Biochemist: The target is Immunity protein 53 from Actinomycetes: MPDMPKAVIQPTRFDVSCLPLDDINALGFTVTVEYRGRDKWAVLNSRWCLSSTGEWDWESIPSEREDDWLATHRFDLETAKRLAMEAAPKMTCNGWTVADALASIQRRAEEAEDRG

The starting nanobody, numbered sequentially along its chain, is: QVQLVESGGGLVQAGGSLRLSCAASGFTDDDFIMAWFRRAPGKEREFVAAIIVKNGRTYYADSVKGRFTISRDHAKNTVSLQMNSLRPEDTAVYYCAAVEDFGILLNFENSYEYWGQGTRVTVSA

The predicted pose of the binder on its target:
Amino acid sequence: MPDMPKAVIQPTRFDVSCLPLDDINALGFTVTVEYRGRDKWAVLNSRWCLSSTGEWDWESIPSEREDDWLATHRFDLETAKRLAMEAAPKMTCNGWTVADALASIQRRAEEAEDRG
Amino acid sequence: QVQLVESGGGLVQAGGSLRLSCAASGFTDDDFIMAWFRRAPGKEREFVAAIIVKNGRTYYADSVKGRFTISRDHAKNTVSLQMNSLRPEDTAVYYCAAVEDFGILLNFENSYEYWGQGTRVTVSA
């Protein structure tokens, strides 16, 4: 009986959000944890990359990144997940907090029910 | 440099249909969001629909859900808005918009970096 090679599920991205992923505003409040090779992960919102000191820096193209910059913007998976879980509730976008975005979701759901 | 060009506007009777197109040039890849906004006479510009060009995921204002469909052409950076069951309140200038930063509020006009000149849609009773 021939043995087939075993496939392994290898996640490379986690989306961390206080909002439902399908909401129109989810992109502005989602923190992603993305694999960057050699067991290192980045913590991102769009192209904003979280540093080890908790600051968001615009991530340039790969050829412009220095080794010392990478050292402060790459984490092991468990650290990256923790940082993303801590950051997601604190995200703001265009002056909106997470609470504002959740209130908007509730308002739109109520308006849709009224239209029937 | 990024440019957006709308086309397809016109006059149509209530209950009719119209298809708008927006051609984007100057982007280096398909990693951007395109959206339609509209401005009725005497009103503020409002969100209509958006599409994440790379993966085709779509979003709609509640007032147009089920009547309008935003779609993309995979071979070109062209996005269309199919408008069915048109009503007089759909009368507006329709604007195409685009942005590369996905960390935005999709329904805020200030989220969008690039704008077309607009195409007029008039829906007669």

Structural biologist: All structures and outcomes here are predictions, so real binding may differ.

Biochemist: Is D31Q, in the binder's CDR1, likely to harm binding?

Structural biologist: No, it is predicted to be neutral. Asp31 only grazes target Arg47, whereas Gln31 hydrogen-bonds to it through its own backbone. Losses elsewhere may offset that: binder Ile104 gives up a backbone hydrogen bond to target Gly28, and binder Leu105 leaves target Phe29. The starting design remains our baseline.

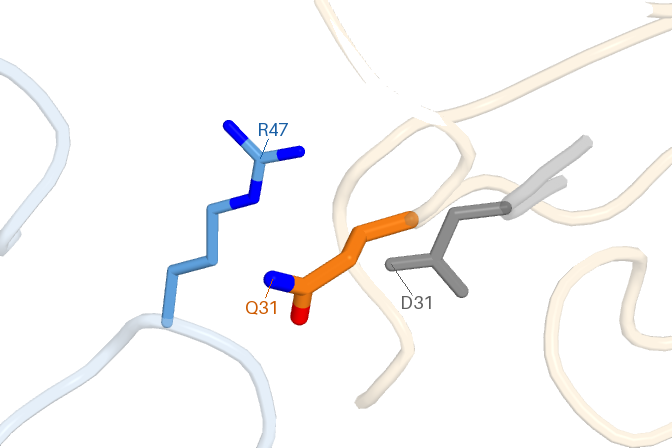
D31Q beside target Arg47, with the old side chain gray, the new one orange and the target blue. These views use one predicted model apiece and draw its polar contacts as dashes; the text counts only contacts that most of the models share.

Biochemist: True or false: with L105M and N107D in CDR3, the nanobody binds less well.

Structural biologist: False; it is predicted to bind better and becomes the baseline. Met105 keeps leucine's contacts with target Asn25, Phe29, Cys93 and Trp96 but drops Asn94. Asp107 rests against target Ile24, as asparagine does. These contacts don't explain the gain, and neither mutation can be credited alone.

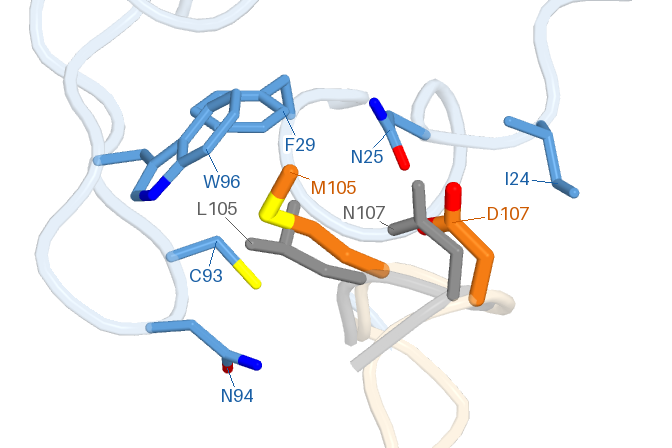
L105M and N107D with target Ile24, Asn25, Phe29 and Trp96.

Biochemist: Following Y59K in CDR2 and D107T in CDR3, how does the candidate compare?

Structural biologist: Its predicted binding is far worse, so the baseline stays. Tyr59 and Asp107 both lie against target Ile24, and the candidate cannot be placed reliably. Trading an aromatic ring for charged lysine may suit that hydrophobic neighbour poorly, though threonine could also contribute.

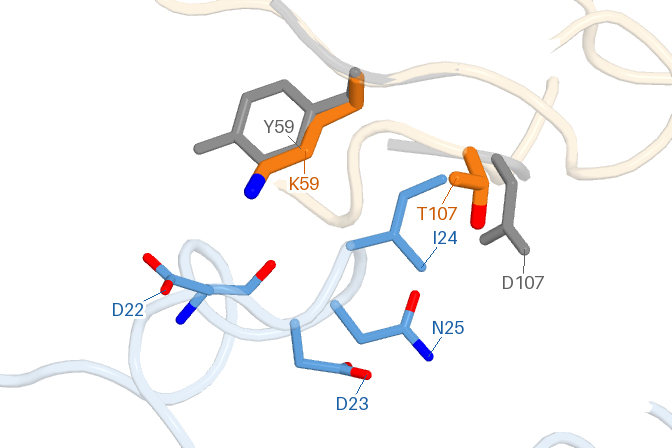
Y59K and D107T laid onto the baseline pose, near target Asp22, Asp23, Ile24 and Asn25.

Biochemist: What's the binding verdict on F108N in CDR3?

Structural biologist: No real change is expected, and we keep Phe108. Its ring sits against target Asn94 and Trp96, while asparagine merely brushes Asn94. That packing therefore seems dispensable.

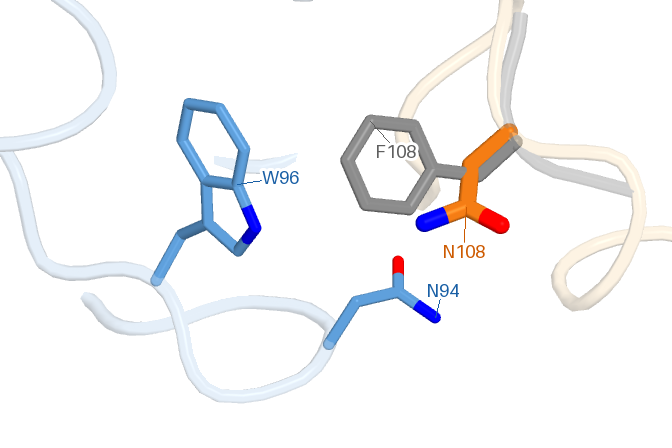
F108N beside target Asn94 and Trp96.

Biochemist: Is G103W, also in CDR3, likely to hurt?

Structural biologist: No, it is predicted to help, and it joins the baseline. Glycine makes only glancing contacts. Trp103 hydrogen-bonds to the target backbone at Gly28 and Thr92 and nestles against target Gly28, Asn45, Trp48, Trp56, Met91 and Cys93. Binder Met105 also gains a backbone hydrogen bond to target Asn94. The new side chain probably anchors the loop in previously unused space.

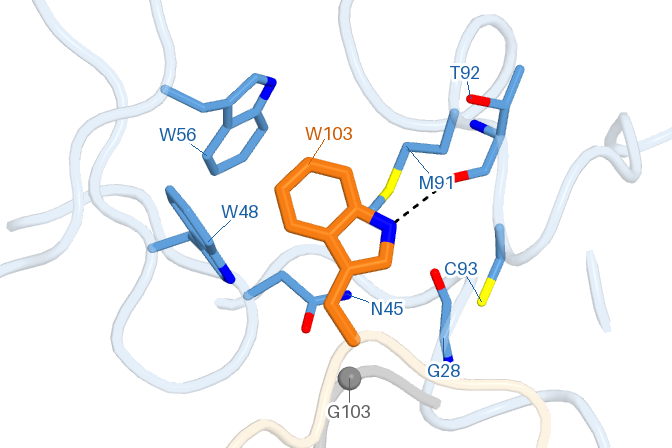
G103W among target Gly28, Asn45, Trp48, Trp56, Met91 and Thr92.

Biochemist: True or false: I104V with M105F, in the same loop, weakens binding.

Structural biologist: True, and greatly so in the prediction; neither is kept. In the baseline, Ile104 hardly meets the target, while Met105 fits among target Asn25, Phe29, Cys93, Asn94 and Trp96. A rigid ring may fit there less readily than a flexible chain, but no dependable pose emerges, and valine's effect isn't isolated.

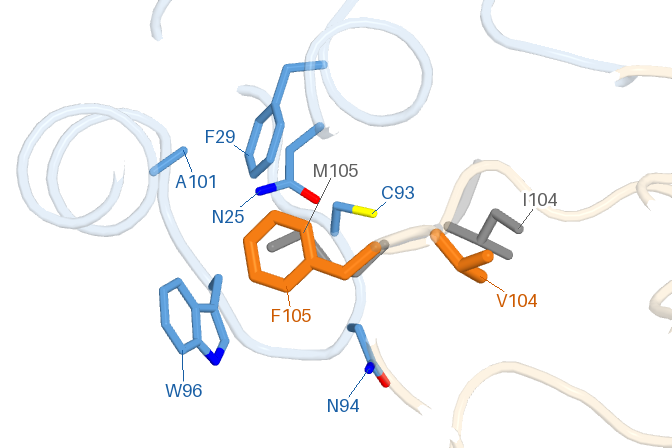
I104V and M105F with target Asn25, Phe29, Cys93 and Trp96.

Biochemist: After W103N and M105L, how does binding compare with the baseline?

Structural biologist: It is predicted to be far better, making this the new baseline. Asn103 keeps the hydrogen bonds to the target backbone at Gly28 and Thr92 and adds one to target Asn45, while shedding most of tryptophan's packing. Leu105 retains methionine's contacts except target Phe29, and binder Leu106 loses target Leu27. A compact amide may match these polar partners better than an indole does, although leucine's return could share the credit.

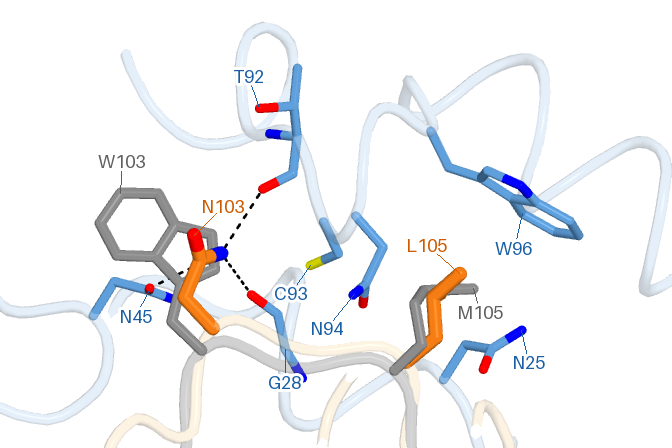
W103N and M105L with target Gly28, Asn45, Thr92, Asn94 and Trp96.

Biochemist: What's the verdict on E100S with F102W in CDR3?

Structural biologist: Unfavorable: weaker predicted binding, so both are dropped. Position 100 stays marginal, and Trp102 reproduces phenylalanine's packing against target Leu27 and Ser46 and its backbone hydrogen bond to Ser46. Binder Asp101 gains a hydrogen bond to that serine but stops packing against target Trp48. This shift might matter, but the contacts offer no clear cause.

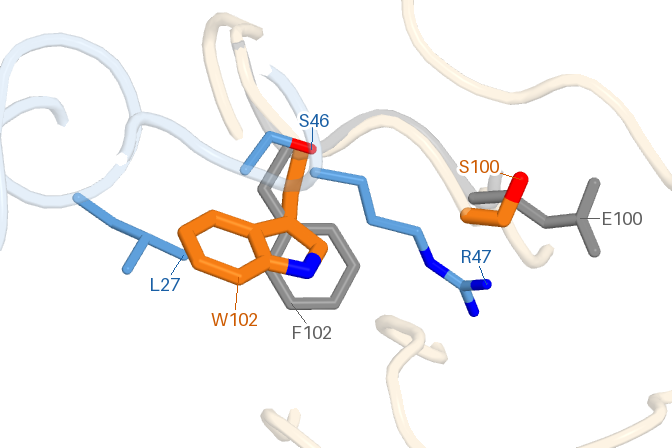
E100S and F102W near target Leu27, Ser46 and Arg47.

Biochemist: Are R57G in CDR2 and D101Y in CDR3 likely to be harmful?

Structural biologist: Yes, a large loss is predicted, and the baseline stands. Gly57 loses arginine's hydrogen bond to the backbone of target Leu21. Tyr101 still meets target Trp58 but lacks aspartate's hydrogen bond and packing with target Trp48. Binder Asn103 also loses its bonds to target Gly28 and Asn45. New contacts with target Ser46 and Arg47 apparently cannot replace this polar network.

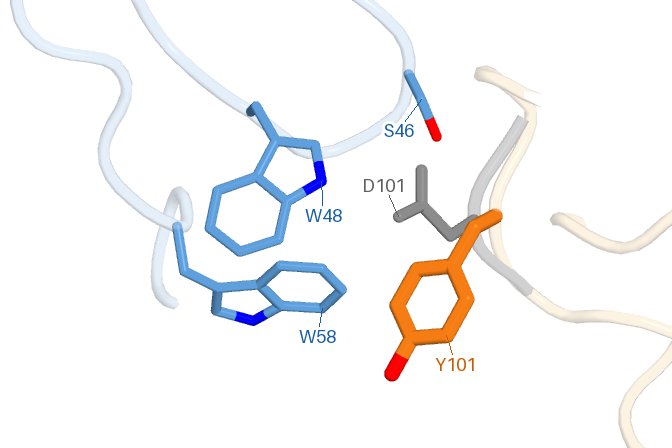
D101Y beside target Ser46, Trp48 and Trp58.

Biochemist: True or false: with I104W and L106Y in CDR3, the candidate falls short of the baseline.

Structural biologist: True; computed binding is much weaker, so we keep neither. Ile104 skims target Gly28, Cys93 and Asn94, and Leu106 leans on target Ile24. Two bulky aromatics may crowd the loop, but their placement is too uncertain to tell.

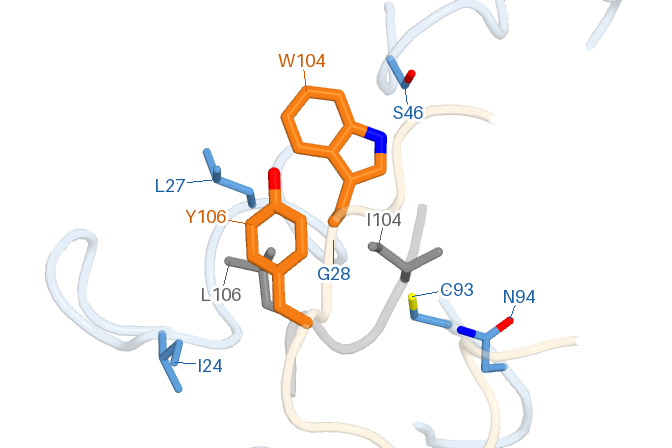
I104W and L106Y with target Ile24, Gly28, Cys93 and Asn94.

Biochemist: Following I52Y in CDR2 and D101L in CDR3, how does the nanobody compare?

Structural biologist: It is expected to bind far worse, leaving the baseline unchanged. Tyr52 meets target Leu27, as isoleucine does. Leu101 abandons target Trp48 and Trp58 and just grazes Ser46, while nearby contacts rearrange. Leucine's side chain cannot accept aspartate's hydrogen bond from Trp48. Both replacements at 101 lose that bond, suggesting it matters, though each comes with another mutation.

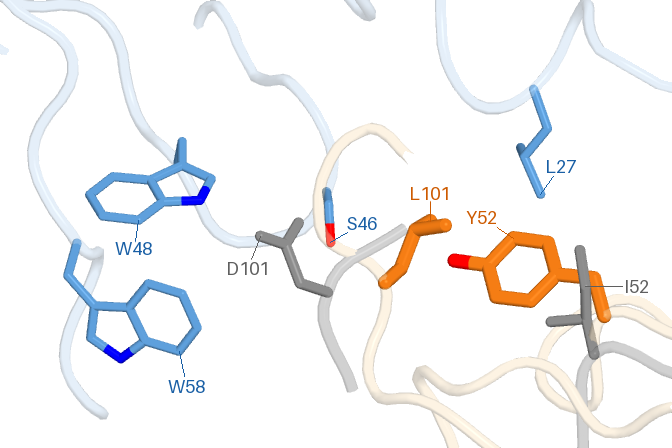
I52Y and D101L with target Leu27, Ser46, Trp48 and Trp58.

Biochemist: What's the binding verdict on F102Y with N103E?

Structural biologist: Strongly unfavorable in the prediction, so neither carries forward. Phe102 lies against target Leu27 and Ser46, and Asn103 bonds to target Gly28, Asn45 and Thr92; the candidate has no trustworthy arrangement. Glutamate is longer, charged and lacks asparagine's side-chain hydrogen-bond donor, so it may suit those backbone groups poorly. Tyrosine's share is unknown.

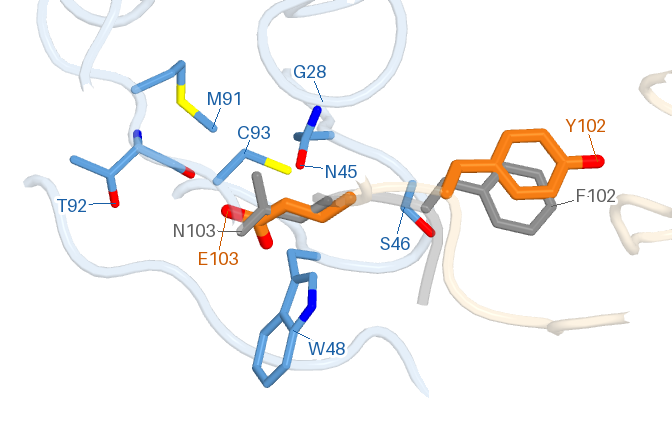
F102Y and N103E with target Gly28, Asn45, Ser46 and Thr92.

Biochemist: Is E100M with L105W likely to impair binding?

Structural biologist: Yes, modelled binding is weaker, and the baseline holds. Met100 remains peripheral, like glutamate. Trp105 preserves most of leucine's contacts, including the backbone hydrogen bond to target Asn94, but trades target Cys93 for Ala101 and Ser104. Reaching farther may cost it a snug fit, though the mutations aren't separated.

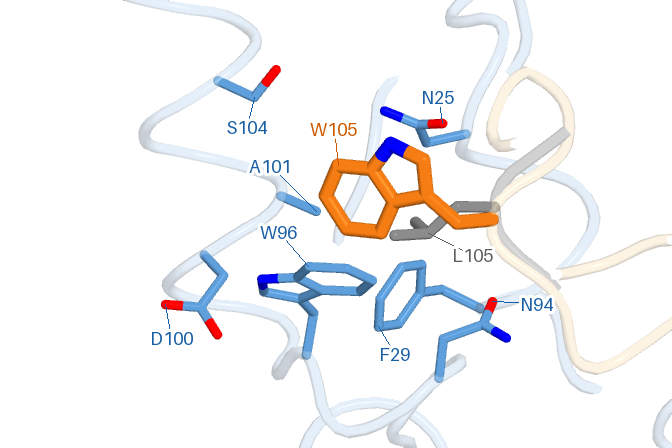
L105W with target Asn25, Asn94, Trp96, Ala101 and Ser104.

Biochemist: True or false: L106Y with D107L binds less well than the baseline.

Structural biologist: True, by a wide predicted margin, so both are set aside. Leu106 and Asp107 both touch target Ile24, and their replacements yield no reliable pose. Both candidates containing Tyr106 fare badly, hinting that this spot prefers leucine, but neither isolates it.

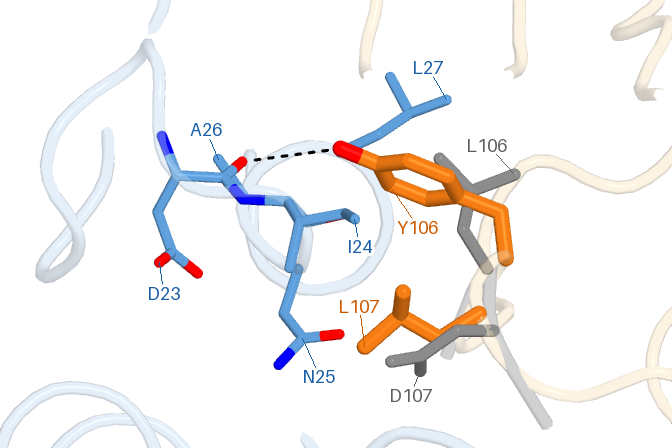
L106Y and D107L near target Asp23, Ile24, Asn25 and Leu27.

Biochemist: Following N103Y and L105N, how does binding compare?

Structural biologist: It is predicted to be far worse, and neither is adopted. The new contacts can't be assigned confidently. Tyrosine may miss Asn103's bonds to target Gly28 and Thr92; size alone is an unlikely cause, since tryptophan fits. Polar Asn105 may also substitute poorly for leucine against target Cys93 and Trp96.

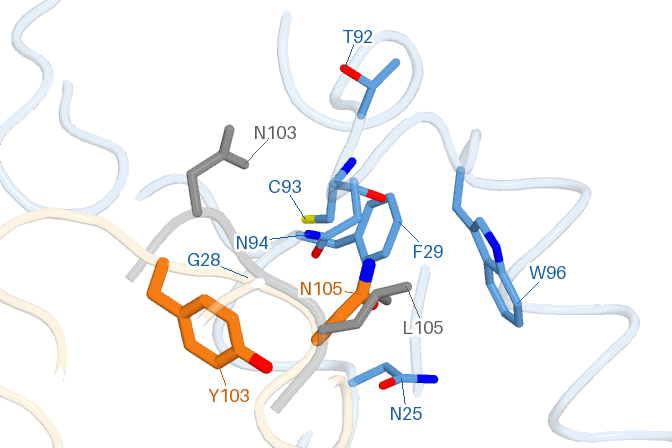
N103Y and L105N laid onto the baseline pose, near target Gly28, Thr92, Cys93 and Trp96.

Biochemist: Which design comes out best overall?

Structural biologist: The one reached with W103N and M105L. It differs from the start only by G103N and N107D, and is predicted to bind far better, with a confidently modelled interface: QVQLVESGGGLVQAGGSLRLSCAASGFTDDDFIMAWFRRAPGKEREFVAAIIVKNGRTYYADSVKGRFTISRDHAKNTVSLQMNSLRPEDTAVYYCAAVEDFNILLDFENSYEYWGQGTRVTVSA

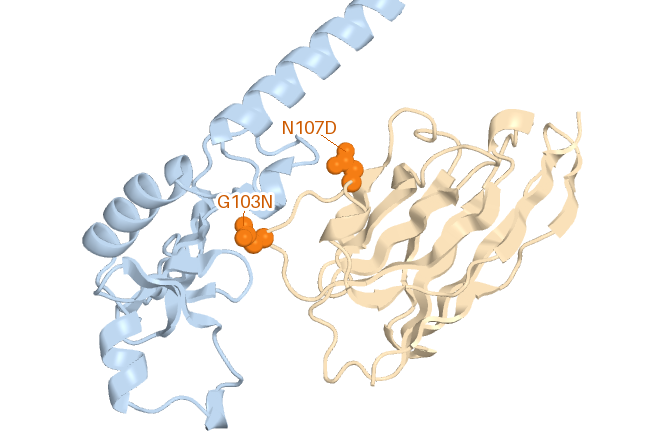
The final complex, with the target pale blue, the binder pale orange, and binder Asn103 and Asp107 as orange spheres.

Biochemist: What does this target want from a binder?

Structural biologist: The predictions favor a CDR3 that combines hydrogen bonds with moderately sized hydrophobic side chains. Binder position 103 should bond to the target backbone at Gly28 and Thr92, with asparagine in the best design. Binder Asp101 suits target Trp48, binder Phe102 covers target Leu27 and Ser46, and leucine or methionine at 105 fits against target Cys93 and Trp96. The binder's Phe47, Tyr59, Leu106 and Asp107 surround target Ile24, and its Arg57 reaches target Leu21. Positions 31 and 108 appear more forgiving.

The predictions discourage aromatics at binder positions 104 to 106, glutamate or tyrosine at 103, replacing Asp101, and disturbing the cluster around target Ile24. Those cautions all rest on paired mutations, so individual blame remains uncertain.